Editing a minibinder against 5'-deoxynucleotidase

Target, 5'-deoxynucleotidase: MDEGILEWLHLKNVARAGWVRAGVESPESVAAHSWGMSLLALHLCPQHLDLAKVLSLCLVHDLPEVRVGDLTPHDDCSTKAQDERKAMEELAPQWLSLFDEYEASSTPEAEFVKQLDKLDMGLQAKVYQQEQGIDLDEFISSAKKRISESKLSSFLE

Starting binder: QFGFDLTADERKALADYFAKLLAFTAELPGADDPRGRRIYRDYIYQQAEAYYRRLRMRRRLRRQQQ

Folding the sequences together gives this model.
Amino acid sequence: MDEGILEWLHLKNVARAGWVRAGVESPESVAAHSWGMSLLALHLCPQHLDLAKVLSLCLVHDLPEVRVGDLTPHDDCSTKAQDERKAMEELAPQWLSLFDEYEASSTPEAEFVKQLDKLDMGLQAKVYQQEQGIDLDEFISSAKKRISESKLSSFLE
Amino acid sequence: QFGFDLTADERKALADYFAKLLAFTAELPGADDPRGRRIYRDYIYQQAEAYYRRLRMRRRLRRQQQ
């Protein structure tokens, strides 16, 4: 049995710490976030981009969090990036180049996926705001500010 | 006491992860109120349990491969 696959699927159990910071109850997993990005990609990917690559980037970009978690060390952001890359190399070396492409924003596909990451966050914040009655305008505004493509940011209005 | 089926190294790893979870939530704004405490407690428990399951699964896999 290939138990490496079972470890990847533990991403479904890693809660997004940012929602906990915001006081959201029962926050989505990192895997649920990646799924949301993939669905948005299917709906919104421009014709000139490689959809298969866009979807692949959505699925794998946060895979290292199964080991590193979604916690931000209080004082060392550069160590987190090194730890994530090492985790990715051990977890799924066949996708390390996709991970590096995403982190560097080195292709138009990676740039688009970076914007989907913010769009998914902003849309999920709208869902939580509606369902739980908590103020998440800071998340929605942050997402709008970090999205350069007006077609994407218009979904947050 | 959960963790009795883990090695000493695995128990230390779990304890260290648990300490990180506590440190993360200690600085959050809701720590002093009942709703915030419930959210943080549930998060800590859920994440620690998931981490424990991952440690146990990896040890089983290595034993089966030997």
């Amino acid at each position: 049995m290939d138990e490496g696959i079972l470890e990847w699927l533990h991403l479904k159990n890693v809660a997004r710490a940012g929602w906990v910071r915001a006081g959201v109850e029962s926050p989505e997993s990192v895997a649920a976030h990646s799924w949301g990005m993939s669905l948005l990609a299917l709906h919104l990917c421009p014709q000139h981009l490689d959809l298969a690559k866009v979807l692949s980037l959505c699925l794998v970009h946060d895979l290292p969090e199964v080991r590193v978690g979604d916690l931000t060390p209080h004082d060392d952001c550069s160590t987190k990036a090194q730890d994530e890359r090492k985790a990715m190399e051990e977890l799924a070396p066949q996708w390390l180049s996709l991970f590096d492409e995403y982190e560097a924003s080195s292709t138009p596909e990676a740039e688009f996926v970076k914007q989907l990451d913010k769009l998914d966050m902003g849309l999920q914040a709208k869902v939580y705001q509606q369902e739980q009655g908590i103020d998440l305008d800071e998340f929605i505004s942050s997402a709008k500010k970090r999205i350069s493509e007006s077609k994407l940011s218009s979904f947050l209005e | 006491q959960f963790g009795f089926d883990l090695t000493a190294d695995e128990r230390k790893a779990l304890a260290d992860y648990f300490a990180k979870l506590l440190a993360f939530t200690a600085e959050l704004p809701g720590a002093d109120d009942p709703r915030g405490r419930r959210i943080y407690r549930d998060y800590i428990y859920q994440q620690a349990e998931a981490y424990y399951r991952r440690l146990r699964m990896r040890r089983r896999l290595r034993r089966q491969q030997q």

All structures and binding outcomes here are computed predictions, not experimental measurements.

1. Q: Should R54→Y, in the binder's second helix, go forward into affinity maturation? A: Yes, predicted binding improves greatly. R54 forms a salt bridge with target E7, hydrogen-bonds to the backbone of target V66 and lies against target H10 and R67, putting positive charges close together. Tyrosine hydrogen-bonds to target E7 and rests against E7, H10 and V66. A neutral ring probably suits this mixed-charge patch by covering it without repelling either charge. This variant becomes the incumbent, the design on which further edits are made.

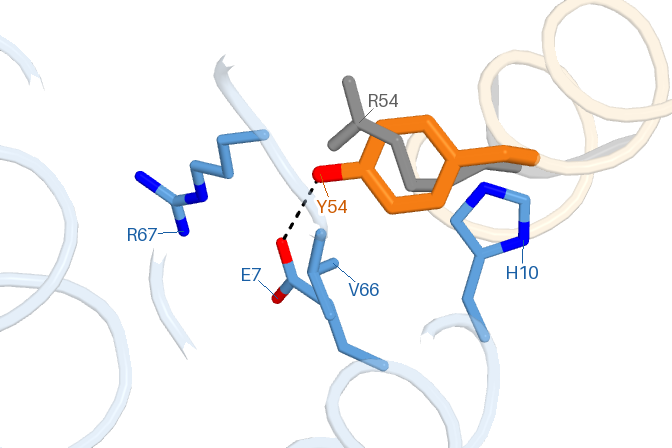
R54→Y beside target E7, H10, V66 and R67, with the old side chain gray, the new one orange and target residues blue. Dashes in these pictures mark polar contacts in a single prediction; some don't hold up in repeat predictions, and the text doesn't count them.

2. Q: Could you say whether I39→M, Y54→F, R58→Q and L61→Y together are favourable? A: Unfavourable, by prediction, so the incumbent stays. In the second helix, M39 keeps isoleucine's contacts with target G23 and E25. F54, lacking a hydroxyl, loses the hydrogen bond to target E7 and trades target V66 for L6. Q58 moves from target E7 to E3, and Y61 reaches target M1 and the D2 backbone. Weaker anchoring at 54 is plausible, but no edit is isolated.

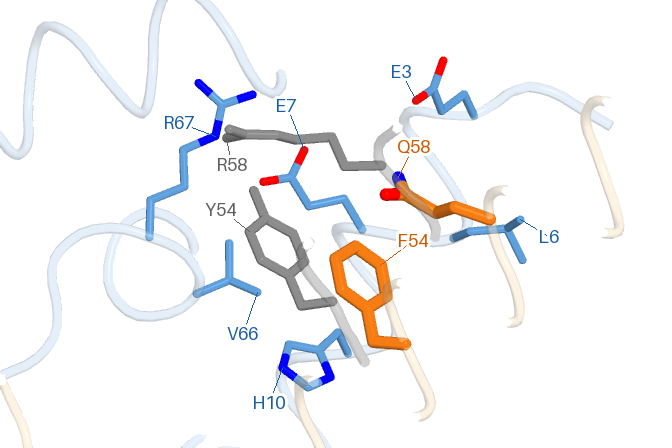
Y54→F and R58→Q with target E3, L6, E7, H10, V66 and R67.

3. Q: After Q65→S, does the binder do worse than the incumbent, better or about the same? A: Predicted binding is about the same. Q65, at the end of the second helix, only grazes target E3, and serine makes no lasting contact. There seems little to lose here, and the edit is not kept.

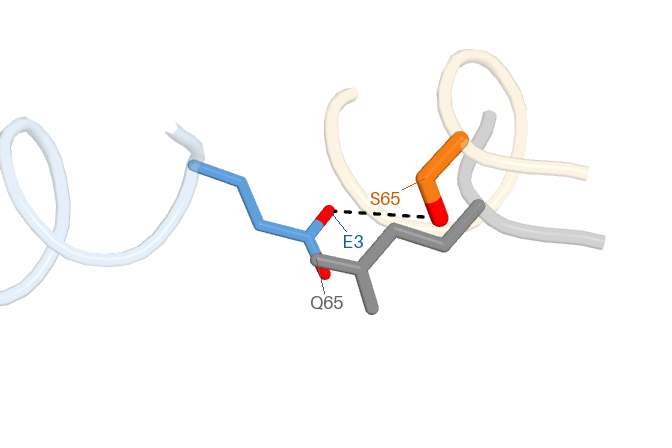
Q65→S near target E3.

4. Q: Say we engineer M57→Y into the second helix. Gain, loss or no real change? A: A predicted loss. Methionine lies against target L6 and E7, whereas tyrosine keeps only L6, and neighbouring binder R58 also loses its contact with target E7. The bulky, rigid ring may fit this spot poorly. M57 stays.

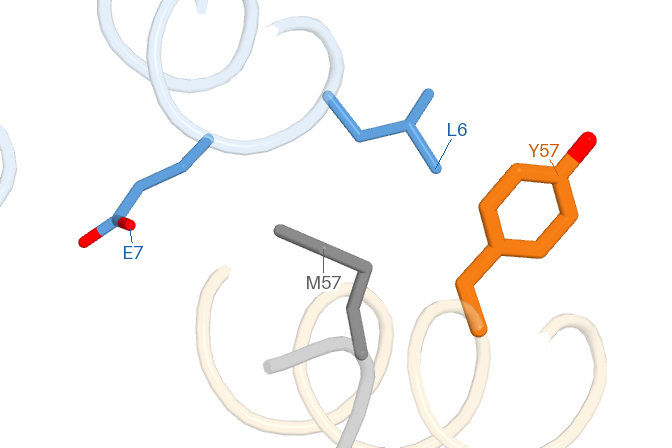
M57→Y beside target L6 and E7.

5. Q: Should E27→I, P29→D, Y43→L and A50→N be taken forward together? A: No, predicted binding is far worse. The variant cannot be placed reliably on the target, so its contacts are unknown. In the incumbent, binder E27, P29 and A50 touch little or nothing, while Y43 in the second helix covers target A15 and V20. Losing that ring's nonpolar surface is a reasonable suspect, though the other edits could also contribute.

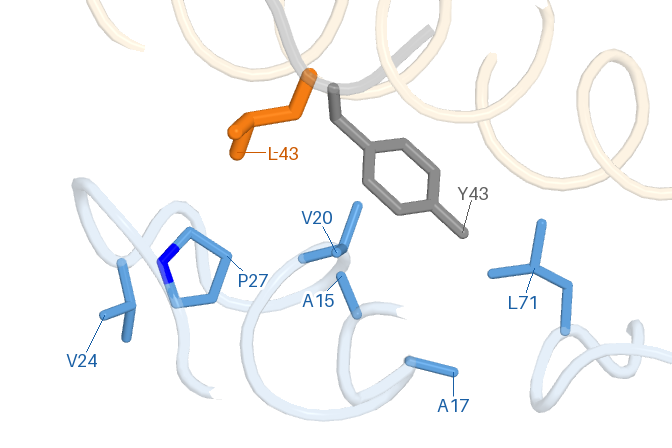
Y43→L with target A15, A17, V20, V24, P27 and L71.

6. Q: Would you call the combination F24→Y, A50→F, Y54→R and L61→R favourable? A: It is predicted to be strongly unfavourable and is dropped. No dependable binding arrangement emerges. Y54→R undoes the earlier gain, and F24→Y adds a hydroxyl to a first-helix ring that sits against target A17, V20, R21 and L71. A50→F adds bulk near target H10 and N13, while L61→R puts charge beside target L6. Any of these could hurt.

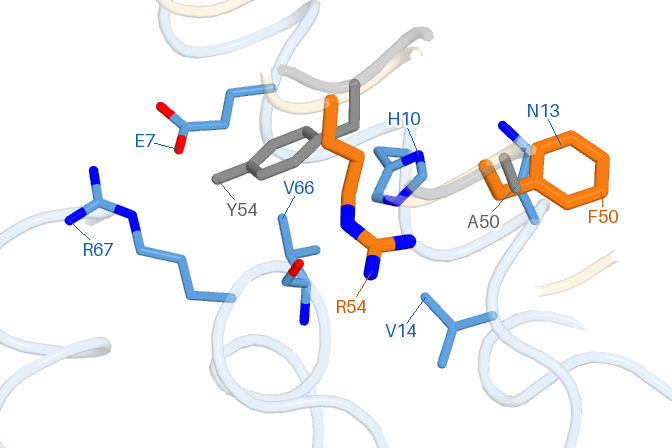
Y54→R and A50→F, with the variant laid onto the earlier design's pose, beside target E7, H10, N13, V14, V66 and R67.

7. Q: Do I44→R, Y51→L, Y54→R and M57→L leave the binder worse off, better off or much as it was? A: Far worse off in the prediction, and the incumbent stands. The model cannot settle on how this variant docks. All these positions lie in the second helix, where I44 has no stable target contact and Y51 only brushes target R67. Giving up Y54 probably contributes, but this combination says little about the other edits individually.

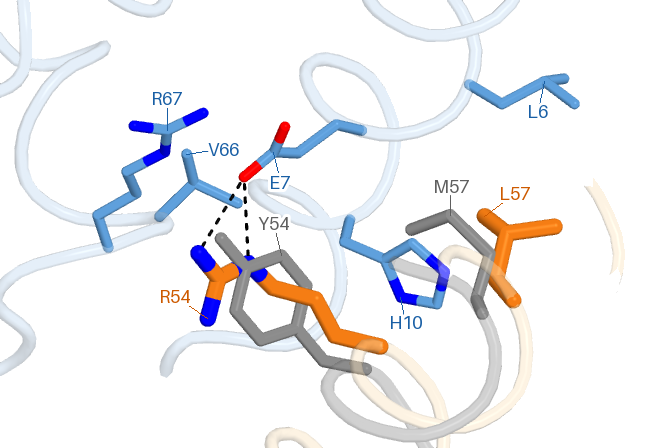
Y54→R and M57→L with target L6, E7, H10, V66 and R67.

8. Q: Suppose we make Y54→D alone. Gain, loss or no real change? A: A large predicted loss. Aspartate still touches target H10 but loses target E7 and V66. It is probably too short to span the patch, and its negative charge may repel target E7. Since arginine also trails tyrosine, reversing the charge appears no substitute for a neutral ring. Y54 stays.

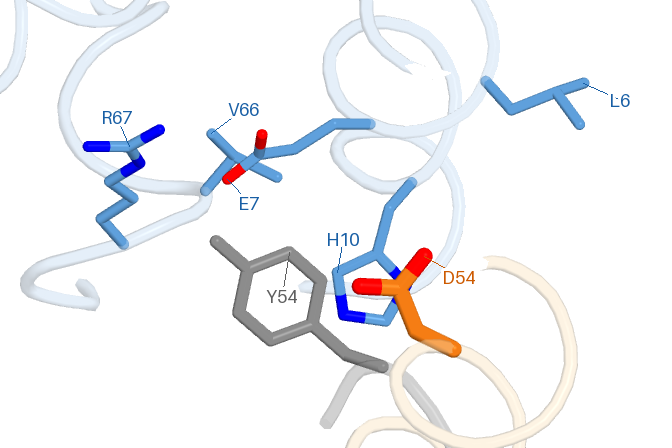
Y54→D among target L6, E7, H10, V66 and R67.

9. Q: Does G36→R belong in the next round of maturation? A: Yes, it is predicted to strengthen binding. Glycine, early in the second helix, makes no sustained target contact. Arginine reaches across and hydrogen-bonds to the backbone of target R21 and A22, near the end of a target helix. Exposed carbonyls there would suit a positively charged donor, and replacing glycine may also steady the binder's helix. R36 joins Y54 in the incumbent.

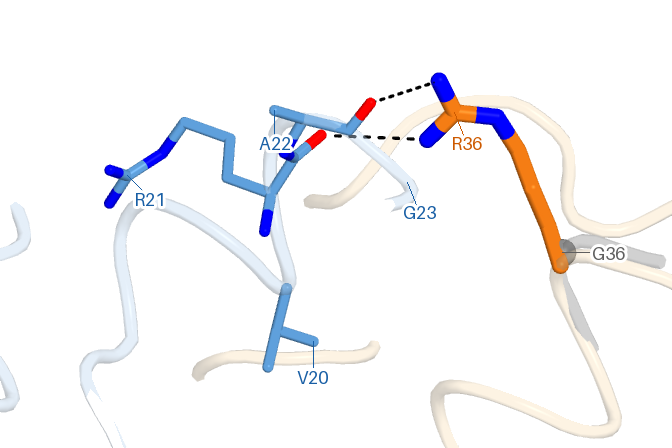
G36→R beside target V20, R21, A22 and G23.

10. Q: Are F24→L, Q47→A, Y51→K and M57→E a favourable set of changes? A: No, they are predicted to be highly unfavourable and are discarded. The variant's position on the target is too uncertain to read contacts from. The edits shrink the ring that covers target A17, V20 and L71, and remove the amide that hydrogen-bonds to the backbone of target N13 and A15. They also risk like-charge pairings, binder K51 with target R67 and binder E57 with target E7. These possible causes cannot be separated.

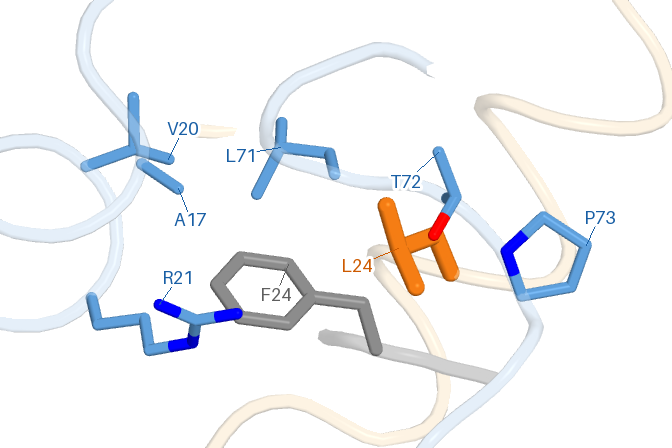
F24→L with target A17, V20, R21, L71, T72 and P73.

11. Q: With K20→M, L28→Y, R35→F and Y54→W, is binding weaker than the incumbent's, stronger or similar? A: It is computed to be far weaker, so none is kept. M20 in the first helix loses target L71, and Y28 in the following loop loses target V20. F35 gives up the salt bridge to target E25 and the hydrogen bond to the target G23 backbone. W54 lacks tyrosine's hydrogen bonds to target E7 and R67. A new salt bridge between binder R62 and target E3 apparently cannot offset these combined losses.

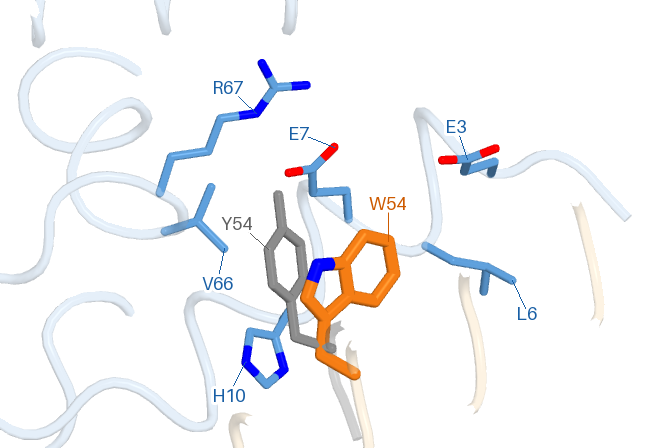
Y54→W with target E3, L6, E7, H10, V66 and R67.

12. Q: Say we introduce F18→K, L28→S, Y51→F and M57→L. Gain, loss or no real change? A: A predicted gain, and all are carried into the new incumbent. Position 18 stays clear of the target, and F51 only skims it. S28 keeps target R21 but loses V20, and L57 keeps target L6 but loses E7. Binder Q65 now rests on target E3, while Y54 loses its hydrogen bond to target E7. These contacts do not explain the improvement, and no single edit can be credited.

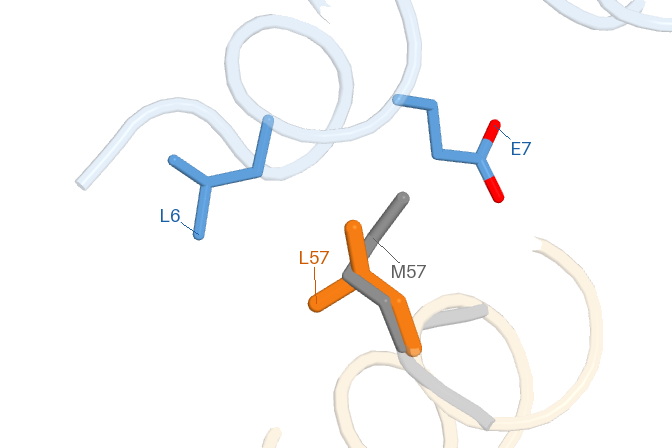
M57→L beside target L6 and E7.

13. Q: Should E27→K, in the first helix, go forward? A: It is optional, as predicted binding hardly changes. Glutamate sits near the similarly charged target D75, and lysine turns that pairing into a salt bridge. Binder Y54 also regains its hydrogen bond to target E7. Water may screen the charges at 27 enough to make the swap unimportant. The incumbent keeps E27.

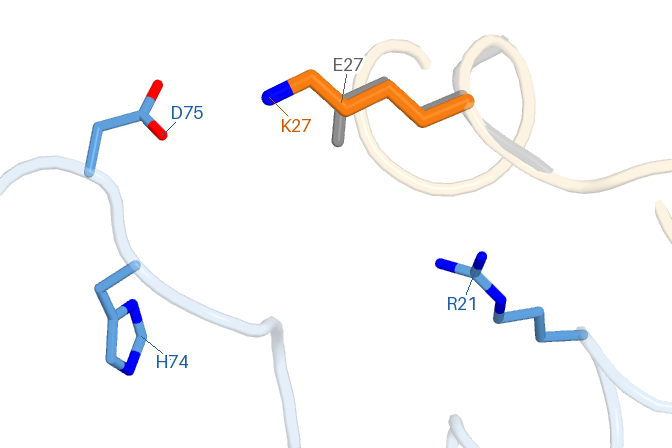
E27→K with target R21, H74 and D75.

14. Q: Could you say whether Q65→S is favourable in the present incumbent? A: It is neutral in the prediction. Glutamine now lies against target E3, and the shorter serine scarcely reaches it. Even this closer contact at the helix tip seems to contribute little. Q65 stays.

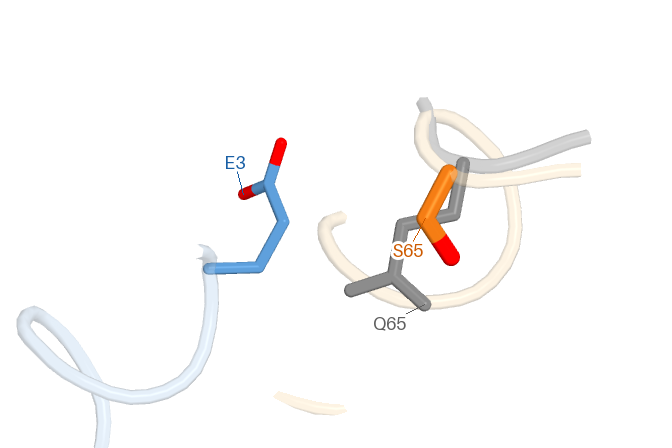
Q65→S beside target E3.

15. Q: Does Q47→V, midway along the second helix, make for a worse, better or similar binder? A: A far worse one, by prediction, with no trustworthy docked arrangement. Glutamine hydrogen-bonds to the backbone of target N13 and A15 and nestles against target V14 and A15. Valine is shorter, has no side-chain donor or acceptor, and is less suited to a helix. As a lone edit, it suggests that Q47 is an anchor, and glutamine is retained.

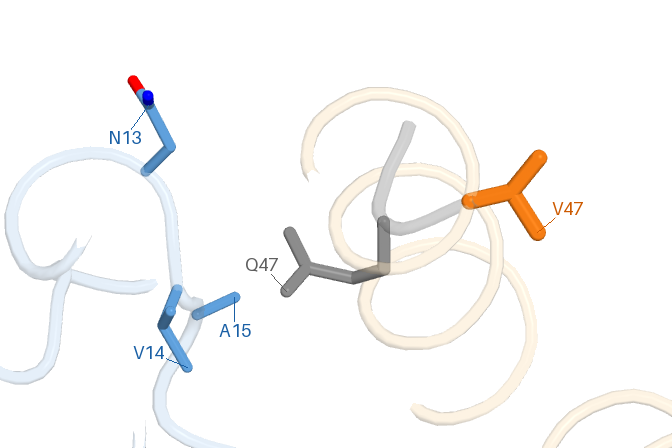
Q47→V, with the variant laid onto the earlier design's pose, beside target N13, V14 and A15.

16. Q: Say we put D9→A into the first helix. Gain, loss or no real change? A: No real change is predicted, and D9 stays. Neither side chain engages the target. Binder Y54 again recovers its hydrogen bond to target E7 without benefit, so that bond alone is unlikely to explain tyrosine's advantage.

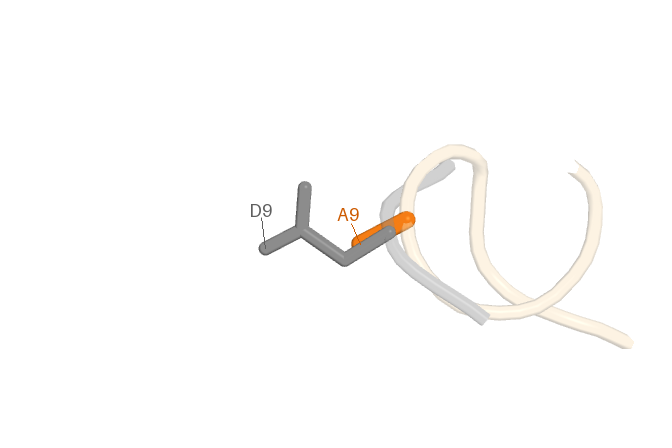
D9→A, with no target residue close enough to be drawn.

The best design overall comes from variant 12 and carries F18→K, L28→S, G36→R, Y51→F, R54→Y and M57→L. Its interface is confidently modelled, and it is predicted to bind far better than the start.

Final binder: QFGFDLTADERKALADYKAKLLAFTAESPGADDPRRRRIYRDYIYQQAEAFYRYLRLRRRLRRQQQ

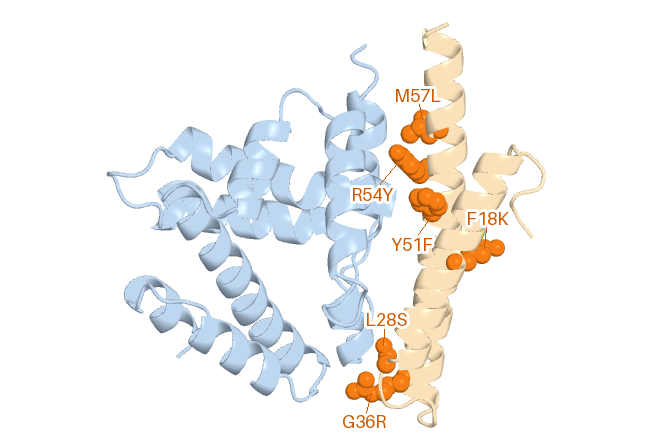
The whole final complex, with the target pale blue, the binder pale orange and side chains that differ from the start as orange spheres.

For this target, the predictions favour tyrosine at binder position 54, spanning target E7, H10, V66 and R67. They also favour long hydrogen-bonding side chains that reach the target's backbone: glutamine at 47 for target N13 and A15, and arginine at 36 for target R21 and A22. Single edits support each of these choices.

Other preferences rest on contacts and combined edits, so they are less certain. Aromatic binder F24 and Y43 cover the nonpolar surface formed by target A15, A17, V20 and L71. Positive binder R35 and R38 pair with target E25, and a flexible nonpolar side chain at 57, leucine or methionine, suits target L6.

The predictions argue against arginine or aspartate at 54, valine at 47 and tyrosine at 57. The edits tried at binder positions 9, 27 and 65 make little predicted difference, even when one adds a salt bridge.